The binder covered a surface of the DUF5615 domain-containing protein, from the Terrabacteria group, where nonpolar side chains from a helix lay beside the C-terminal leucine. Charged residues and the target's N-terminus bordered this patch.

Target sequence: MAIALYMDENVPRQILLGLRLRGVDVLSVQEEQRSGDPDPQVLARANKLQRVLFTRDDDFLAIANQLLQEETNFIGIIYAAQQMASIGVCVRDLELIAKVSDLEDFANHIQYLPL

Starting minibinder, 94 residues: NDDEELTVAEVERIAEEYVKEARRLIRELNEYAYDDEAVERLSEQLADVLERARKLLSANRKRKTPKLKRYRREHKQLINQFFAFEQEYRRRNQ

Predicted starting complex, target first:
Amino acid sequence: MAIALYMDENVPRQILLGLRLRGVDVLSVQEEQRSGDPDPQVLARANKLQRVLFTRDDDFLAIANQLLQEETNFIGIIYAAQQMASIGVCVRDLELIAKVSDLEDFANHIQYLPL
Amino acid sequence: NDDEELTVAEVERIAEEYVKEARRLIRELNEYAYDDEAVERLSEQLADVLERARKLLSANRKRKTPKLKRYRREHKQLINQFFAFEQEYRRRNQ
């Protein structure tokens, strides 16, 4: 199954909209009316929805690394530091990842952008 | 009208063809890595074939023959090789 994405509230809307124009299934925290949820709850929601989390917030890296140390499963995270990946690069790389990869391959994985 | 479901043997044959094509395209990407127009074209072709392989294998996820297990593994390996190529190509062209 192609990867569907979940976006935290701080992801620029241009990334979300650009991906939808390219046929990628994306959902944001804001669209679920979950703005303000603590980061662990955002990741738990992504896990429940079976959507890989896309974020530009490095707090999620600390959470994911703790889960890896504890051998606790999570759906997967794609992380882009704001200085390292422009909006256009994020859209291109997220589209490629979502279309060529299987969801099961992202379990317990942190993928950095740019590719 | 039939639902046009593929047999296991047909799925295996088509998956093998996609894996062979993706492997050929990665070889060409590495051969023409300094030709930006070729990289653009070959990368688009490789992304397309990898997506087609994903769709086929995902639609048949409950079929677990030794060949299909191998093709899923090879598909994952080819994706990793493609991502590694993109990373190096962009690093070289920053």

All structures and binding effects described here were computed, and none was tested by experiment. The binder met the target with its second and third helices, and each mutation was made in the best design so far, called the baseline.

The first design, R54Y, was predicted to bind far worse than the starting baseline. In helix 2, the binder's Arg54 had rested against target Ala2 and the stretch from Lys99 to Asp102, hydrogen bonding to the Lys99 backbone. With tyrosine, no reliable bound arrangement emerged, perhaps because a rigid, neutral ring could not stand in for a flexible, positive side chain.

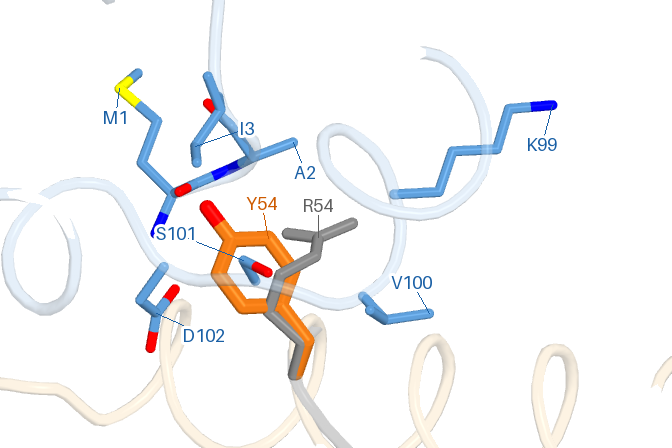
R54Y laid onto the baseline pose, with the old side chain gray, the new one orange, and target residues, including Ala2, Lys99 and Asp102, blue. The close-ups each come from a single predicted structure, whose polar contacts are dashed; the description keeps to bonds found in a majority of the models.

On the next prediction, R90D made binding much weaker. Arg90, in the binder's helix 3, had formed a salt bridge with target Asp93 despite lying near target Arg92. The variant could not be placed with confidence. Reversing the charge plausibly turned the attraction to Asp93 into repulsion.

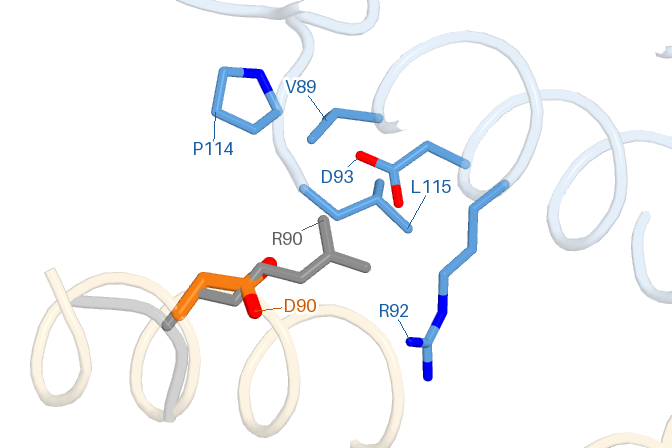
R90D laid onto the baseline pose, near target Arg92 and Asp93.

The I79M variant probably bound far worse, according to the model. The binder's Ile79 had touched target Val100 from helix 3, whereas methionine left the docking uncertain. The longer side chain may have needed more room than the site offered.

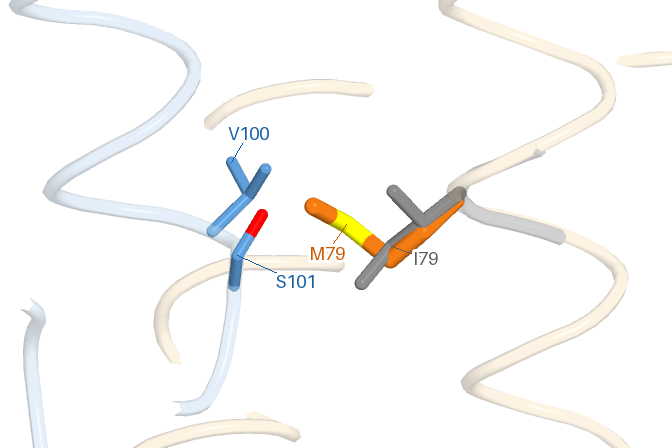
I79M laid onto the baseline pose, beside target Val100 and Ser101.

For R54A, the predicted strength of binding shrank. Alanine kept only the contact with target Val100, giving up Ala2, Lys99, Ser101 and Asp102 along with the backbone hydrogen bond. A methyl group was presumably too short to span what arginine had covered.

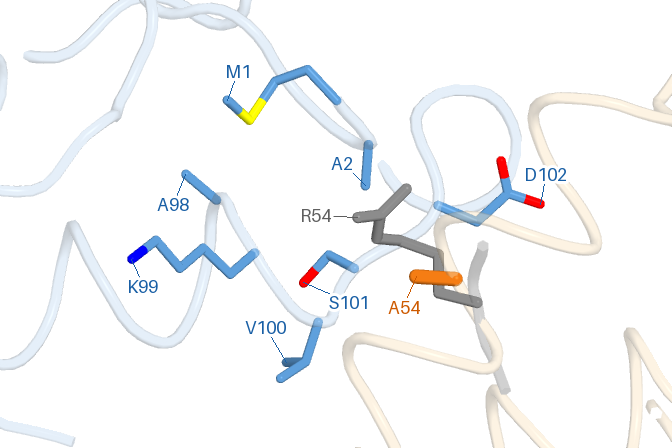
R54A with target Ala2 and Lys99 through Asp102.

F82M merited a look because it impaired modeled binding. Phe82, in the binder's helix 3, had leaned on target Leu96, and methionine reached both Leu96 and Val100. Touching an extra residue was not enough, which suggested that the broad, rigid ring fitted better than a flexible chain.

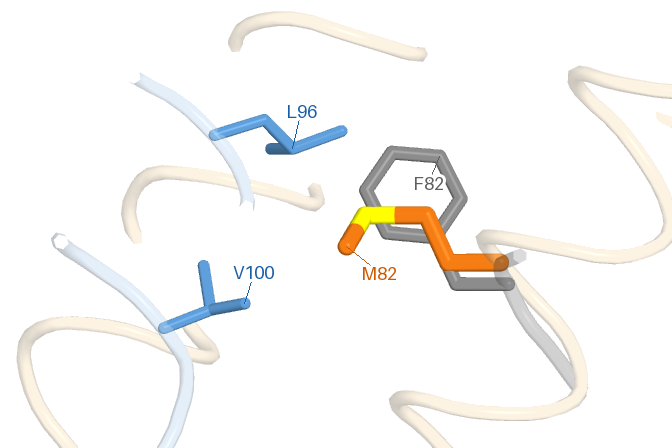
F82M with target Leu96 and Val100.

Predicted affinity after F83M stood about level with that of the baseline. The binder's Phe83 had contacted target Leu96, Ile97, Val100 and Leu115, while methionine retained only Leu115. The contacts did not explain why this loss cost so little, and phenylalanine was kept.

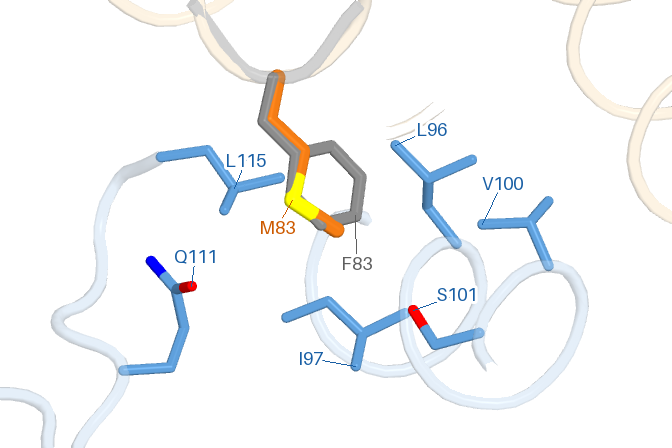
F83M with target Leu96, Ile97, Val100 and Leu115.

The I79V design was predicted to bind far better, and it became the baseline. Valine still touched target Val100. Elsewhere, the binder's His75 gained a hydrogen bond to that residue's backbone, while binder Arg54 lost contact with it. Valine is branched like isoleucine but one carbon smaller. Taken with the methionine result, this suggested that a compact side chain let helix 3 settle more favorably against the target.

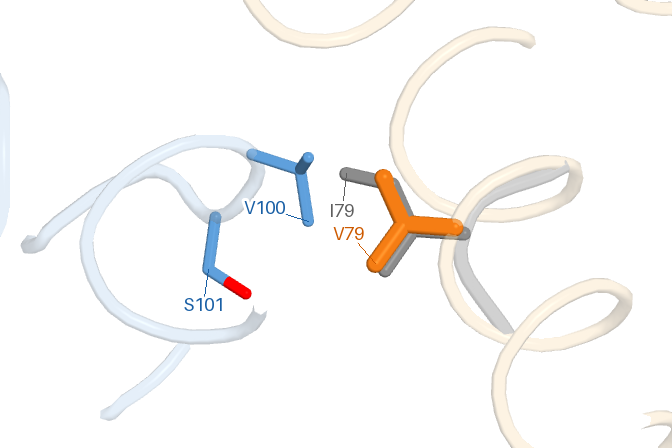
I79V with target Val100 and Ser101.

By prediction, R90P made binding much weaker than in the new baseline. The salt bridge to target Asp93 disappeared, and proline found no lasting contact. The binder also shifted, and its His75 lost the hydrogen bond to target Val100. Proline may have distorted the helix, although both replacements at this position shared the loss of a positive charge.

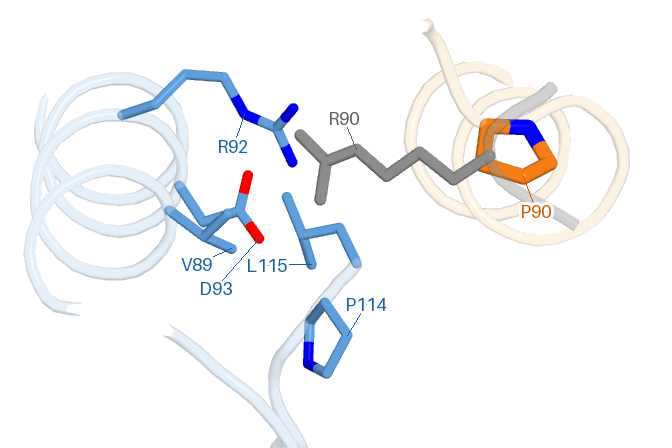
R90P with target Arg92, Asp93 and Leu115.

The E86L variant probably bound better, judging by the model, and it was carried forward with I79V. Glu86, in the binder's helix 3, had only grazed target Leu115, whereas leucine packed against it. The binder's Gln87 gained a hydrogen bond to the backbone of target Pro114, and binder Arg90 gained one to the backbone of target Leu115, plus a contact with target Arg92. A nonpolar partner likely suited Leu115 better than a carboxylate and helped these neighbors engage.

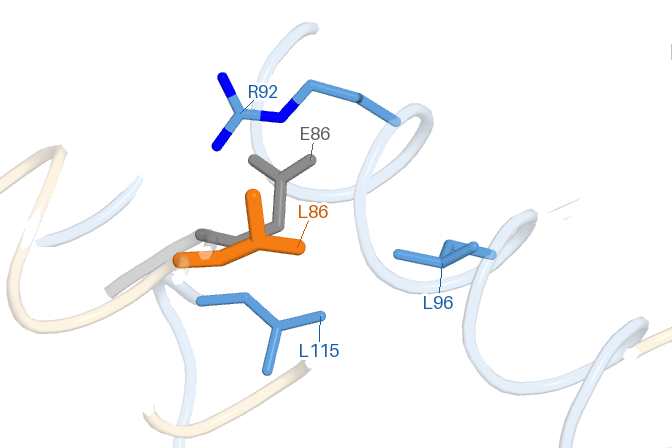
E86L with target Arg92, Leu96 and Leu115.

For R54D, computed binding strength fell below that of the I79V+E86L baseline. Aspartate traded arginine's contacts around target Lys99 for packing against target Met1 and hydrogen bonds to the Met1 and Ala2 backbones. It also brought a negative charge near target Asp102. The binder's Ser58 gained packing with Met1, but its Arg61 lost both a Met1 contact and a salt bridge to target Glu104. The repulsion and losses apparently outweighed the new bonds.

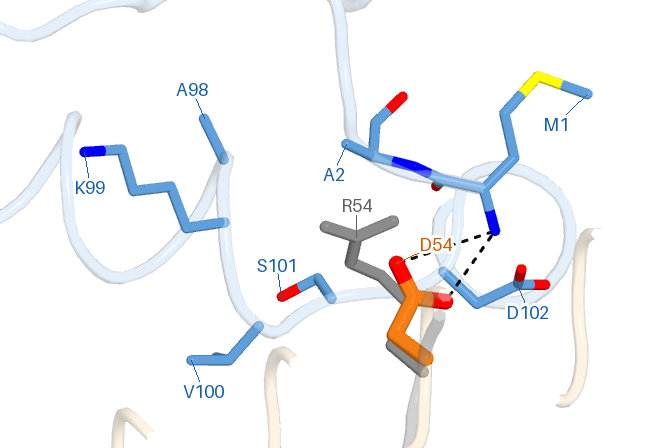
R54D with target Met1, Ala2, Lys99 and Asp102.

E51Q was of interest because it hardly moved predicted binding. Like the original glutamate in the binder's helix 2, glutamine lay against target Lys99, although binder Arg90 lost its packing with target Arg92. A negative charge at position 51 therefore seemed dispensable, even beside a lysine. The baseline stayed as it was.

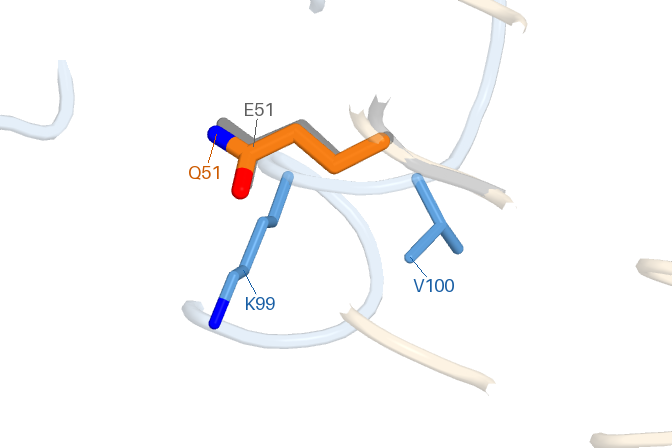
E51Q with target Lys99 and Val100.

Expected affinity after E51V stood roughly level with that of the baseline. Valine touched both Lys99 and Val100 of the target, while binder Arg54 stopped packing against Lys99 and binder Arg61 left target Met1. The gains and losses may have canceled, and the mutation was not retained.

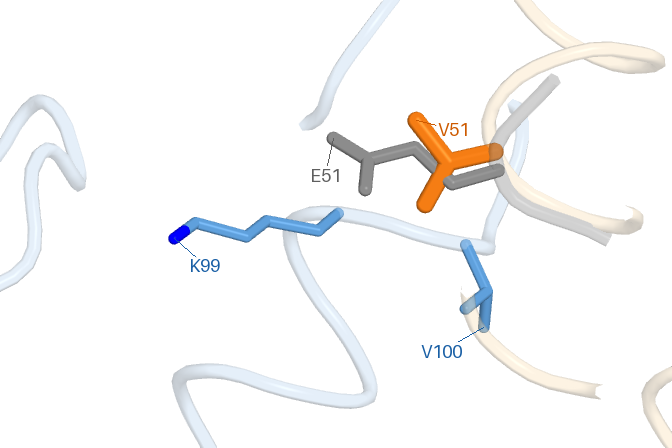
E51V with target Lys99 and Val100.

The K76D design was predicted to bind about the same and was set aside. Lys76, in the binder's helix 3, had rested on target Asp105. Aspartate preserved that contact while bringing like charges together. The contacts left this tolerance unexplained, though surrounding water could have softened the repulsion.

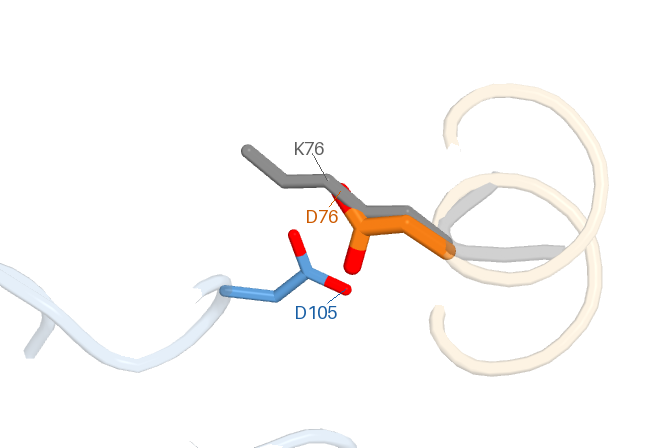
K76D with target Asp105.

On the following prediction, Q87H made little difference to binding. The binder's Gln87 had hydrogen bonded to the backbones of target Tyr112 and Pro114 and touched Leu115, and histidine kept only the last contact. Binder Leu86 also lost its packing with target Leu115, binder Arg90 its hydrogen bond to that residue, and binder Arg61 its salt bridge. Why these losses were tolerated was unclear, and glutamine remained.

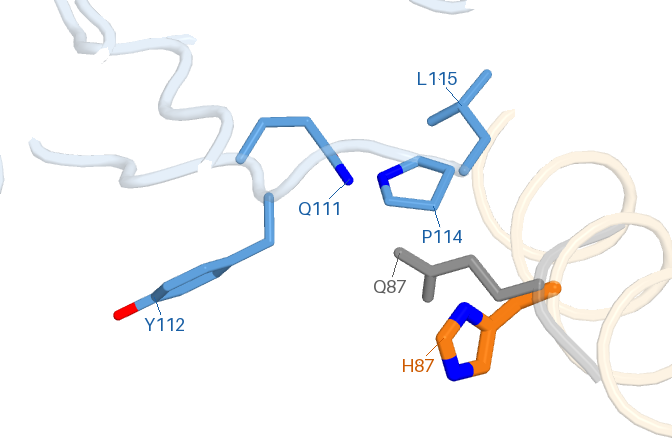
Q87H with target Tyr112, Pro114 and Leu115.

The E5L variant probably bound about equally well, as modeled. Position 5 lay in a loop near the binder's N-terminus, where neither side chain made a persistent contact with the target. Leucine presumably had nothing to engage, and it was not adopted.

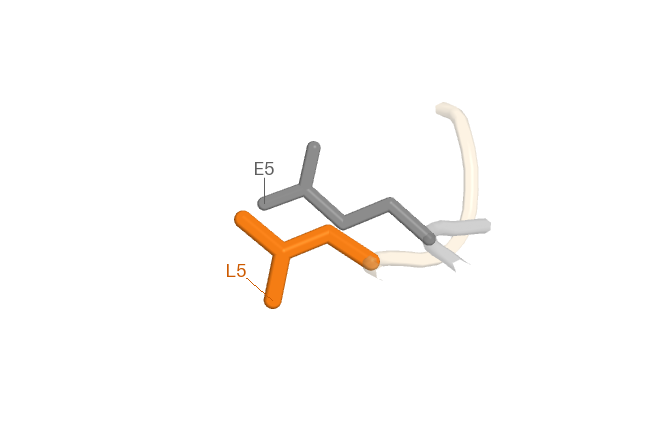
E5L, with no target residue close enough to be drawn.

For F82V, predicted binding strength dropped sharply. The binder's phenylalanine had contacted target Leu96, but valine yielded no dependable model of the complex. Since methionine had brought a smaller setback in the starting design, this position appeared to need reach and bulk as well as nonpolar character.

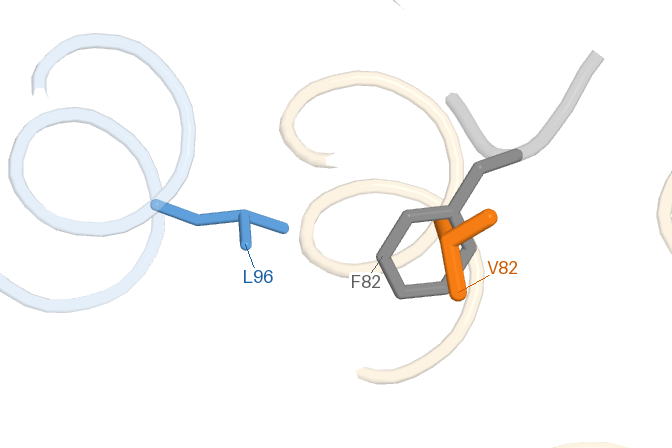
F82V laid onto the baseline pose, beside target Leu96.

R61K deserved attention because it left computed binding essentially unchanged. In this binder loop, lysine preserved arginine's salt bridge with target Glu104 but dropped the contact with target Met1. That contact seemed to contribute little, and the baseline kept arginine.

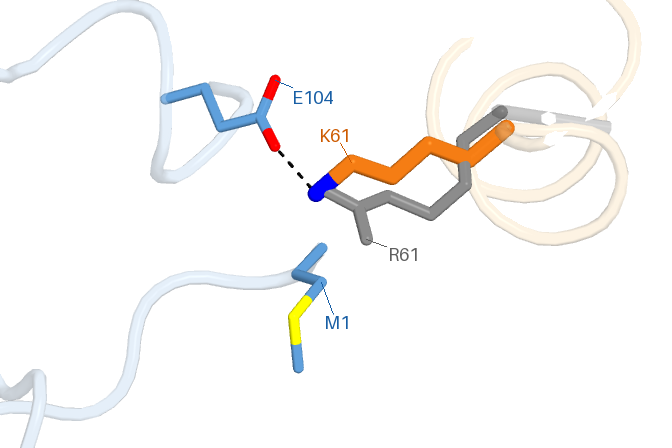
R61K with target Met1 and Glu104.

The best design overall was I79V+E86L, which had a confidently modeled interface and was predicted to bind far better than the start.

Final sequence: NDDEELTVAEVERIAEEYVKEARRLIRELNEYAYDDEAVERLSEQLADVLERARKLLSANRKRKTPKLKRYRREHKQLVNQFFAFLQEYRRRNQ

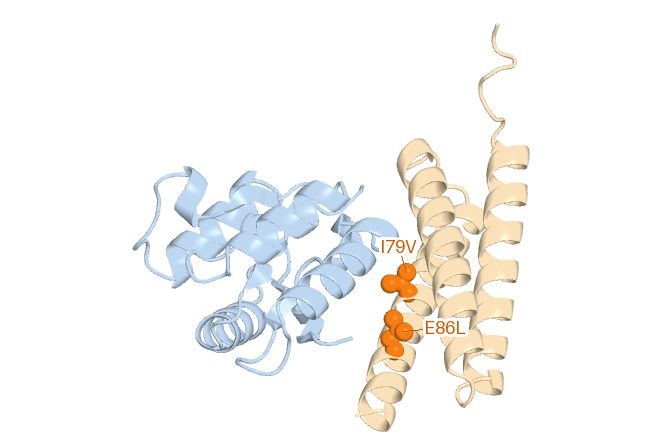
The whole final complex, with the target pale blue, the binder pale orange, and the I79V+E86L side chains as orange spheres.

The predictions favored a nonpolar face on helix 3, with each side chain sized to its site: compact Val79 against target Val100, aromatic Phe82 against target Leu96, and Leu86 against target Leu115. Around this center they favored two binder arginines, Arg54 reaching the backbone of target Lys99 and Arg90 pairing with target Asp93. Binder positions 5, 51, 61, 76, 83 and 87 tolerated the replacements tried, without clear benefit. The changes to avoid, by these predictions, were methionine at 79, smaller or more flexible substitutes for the ring at 82, tyrosine, alanine or aspartate at 54, and aspartate or proline at 90.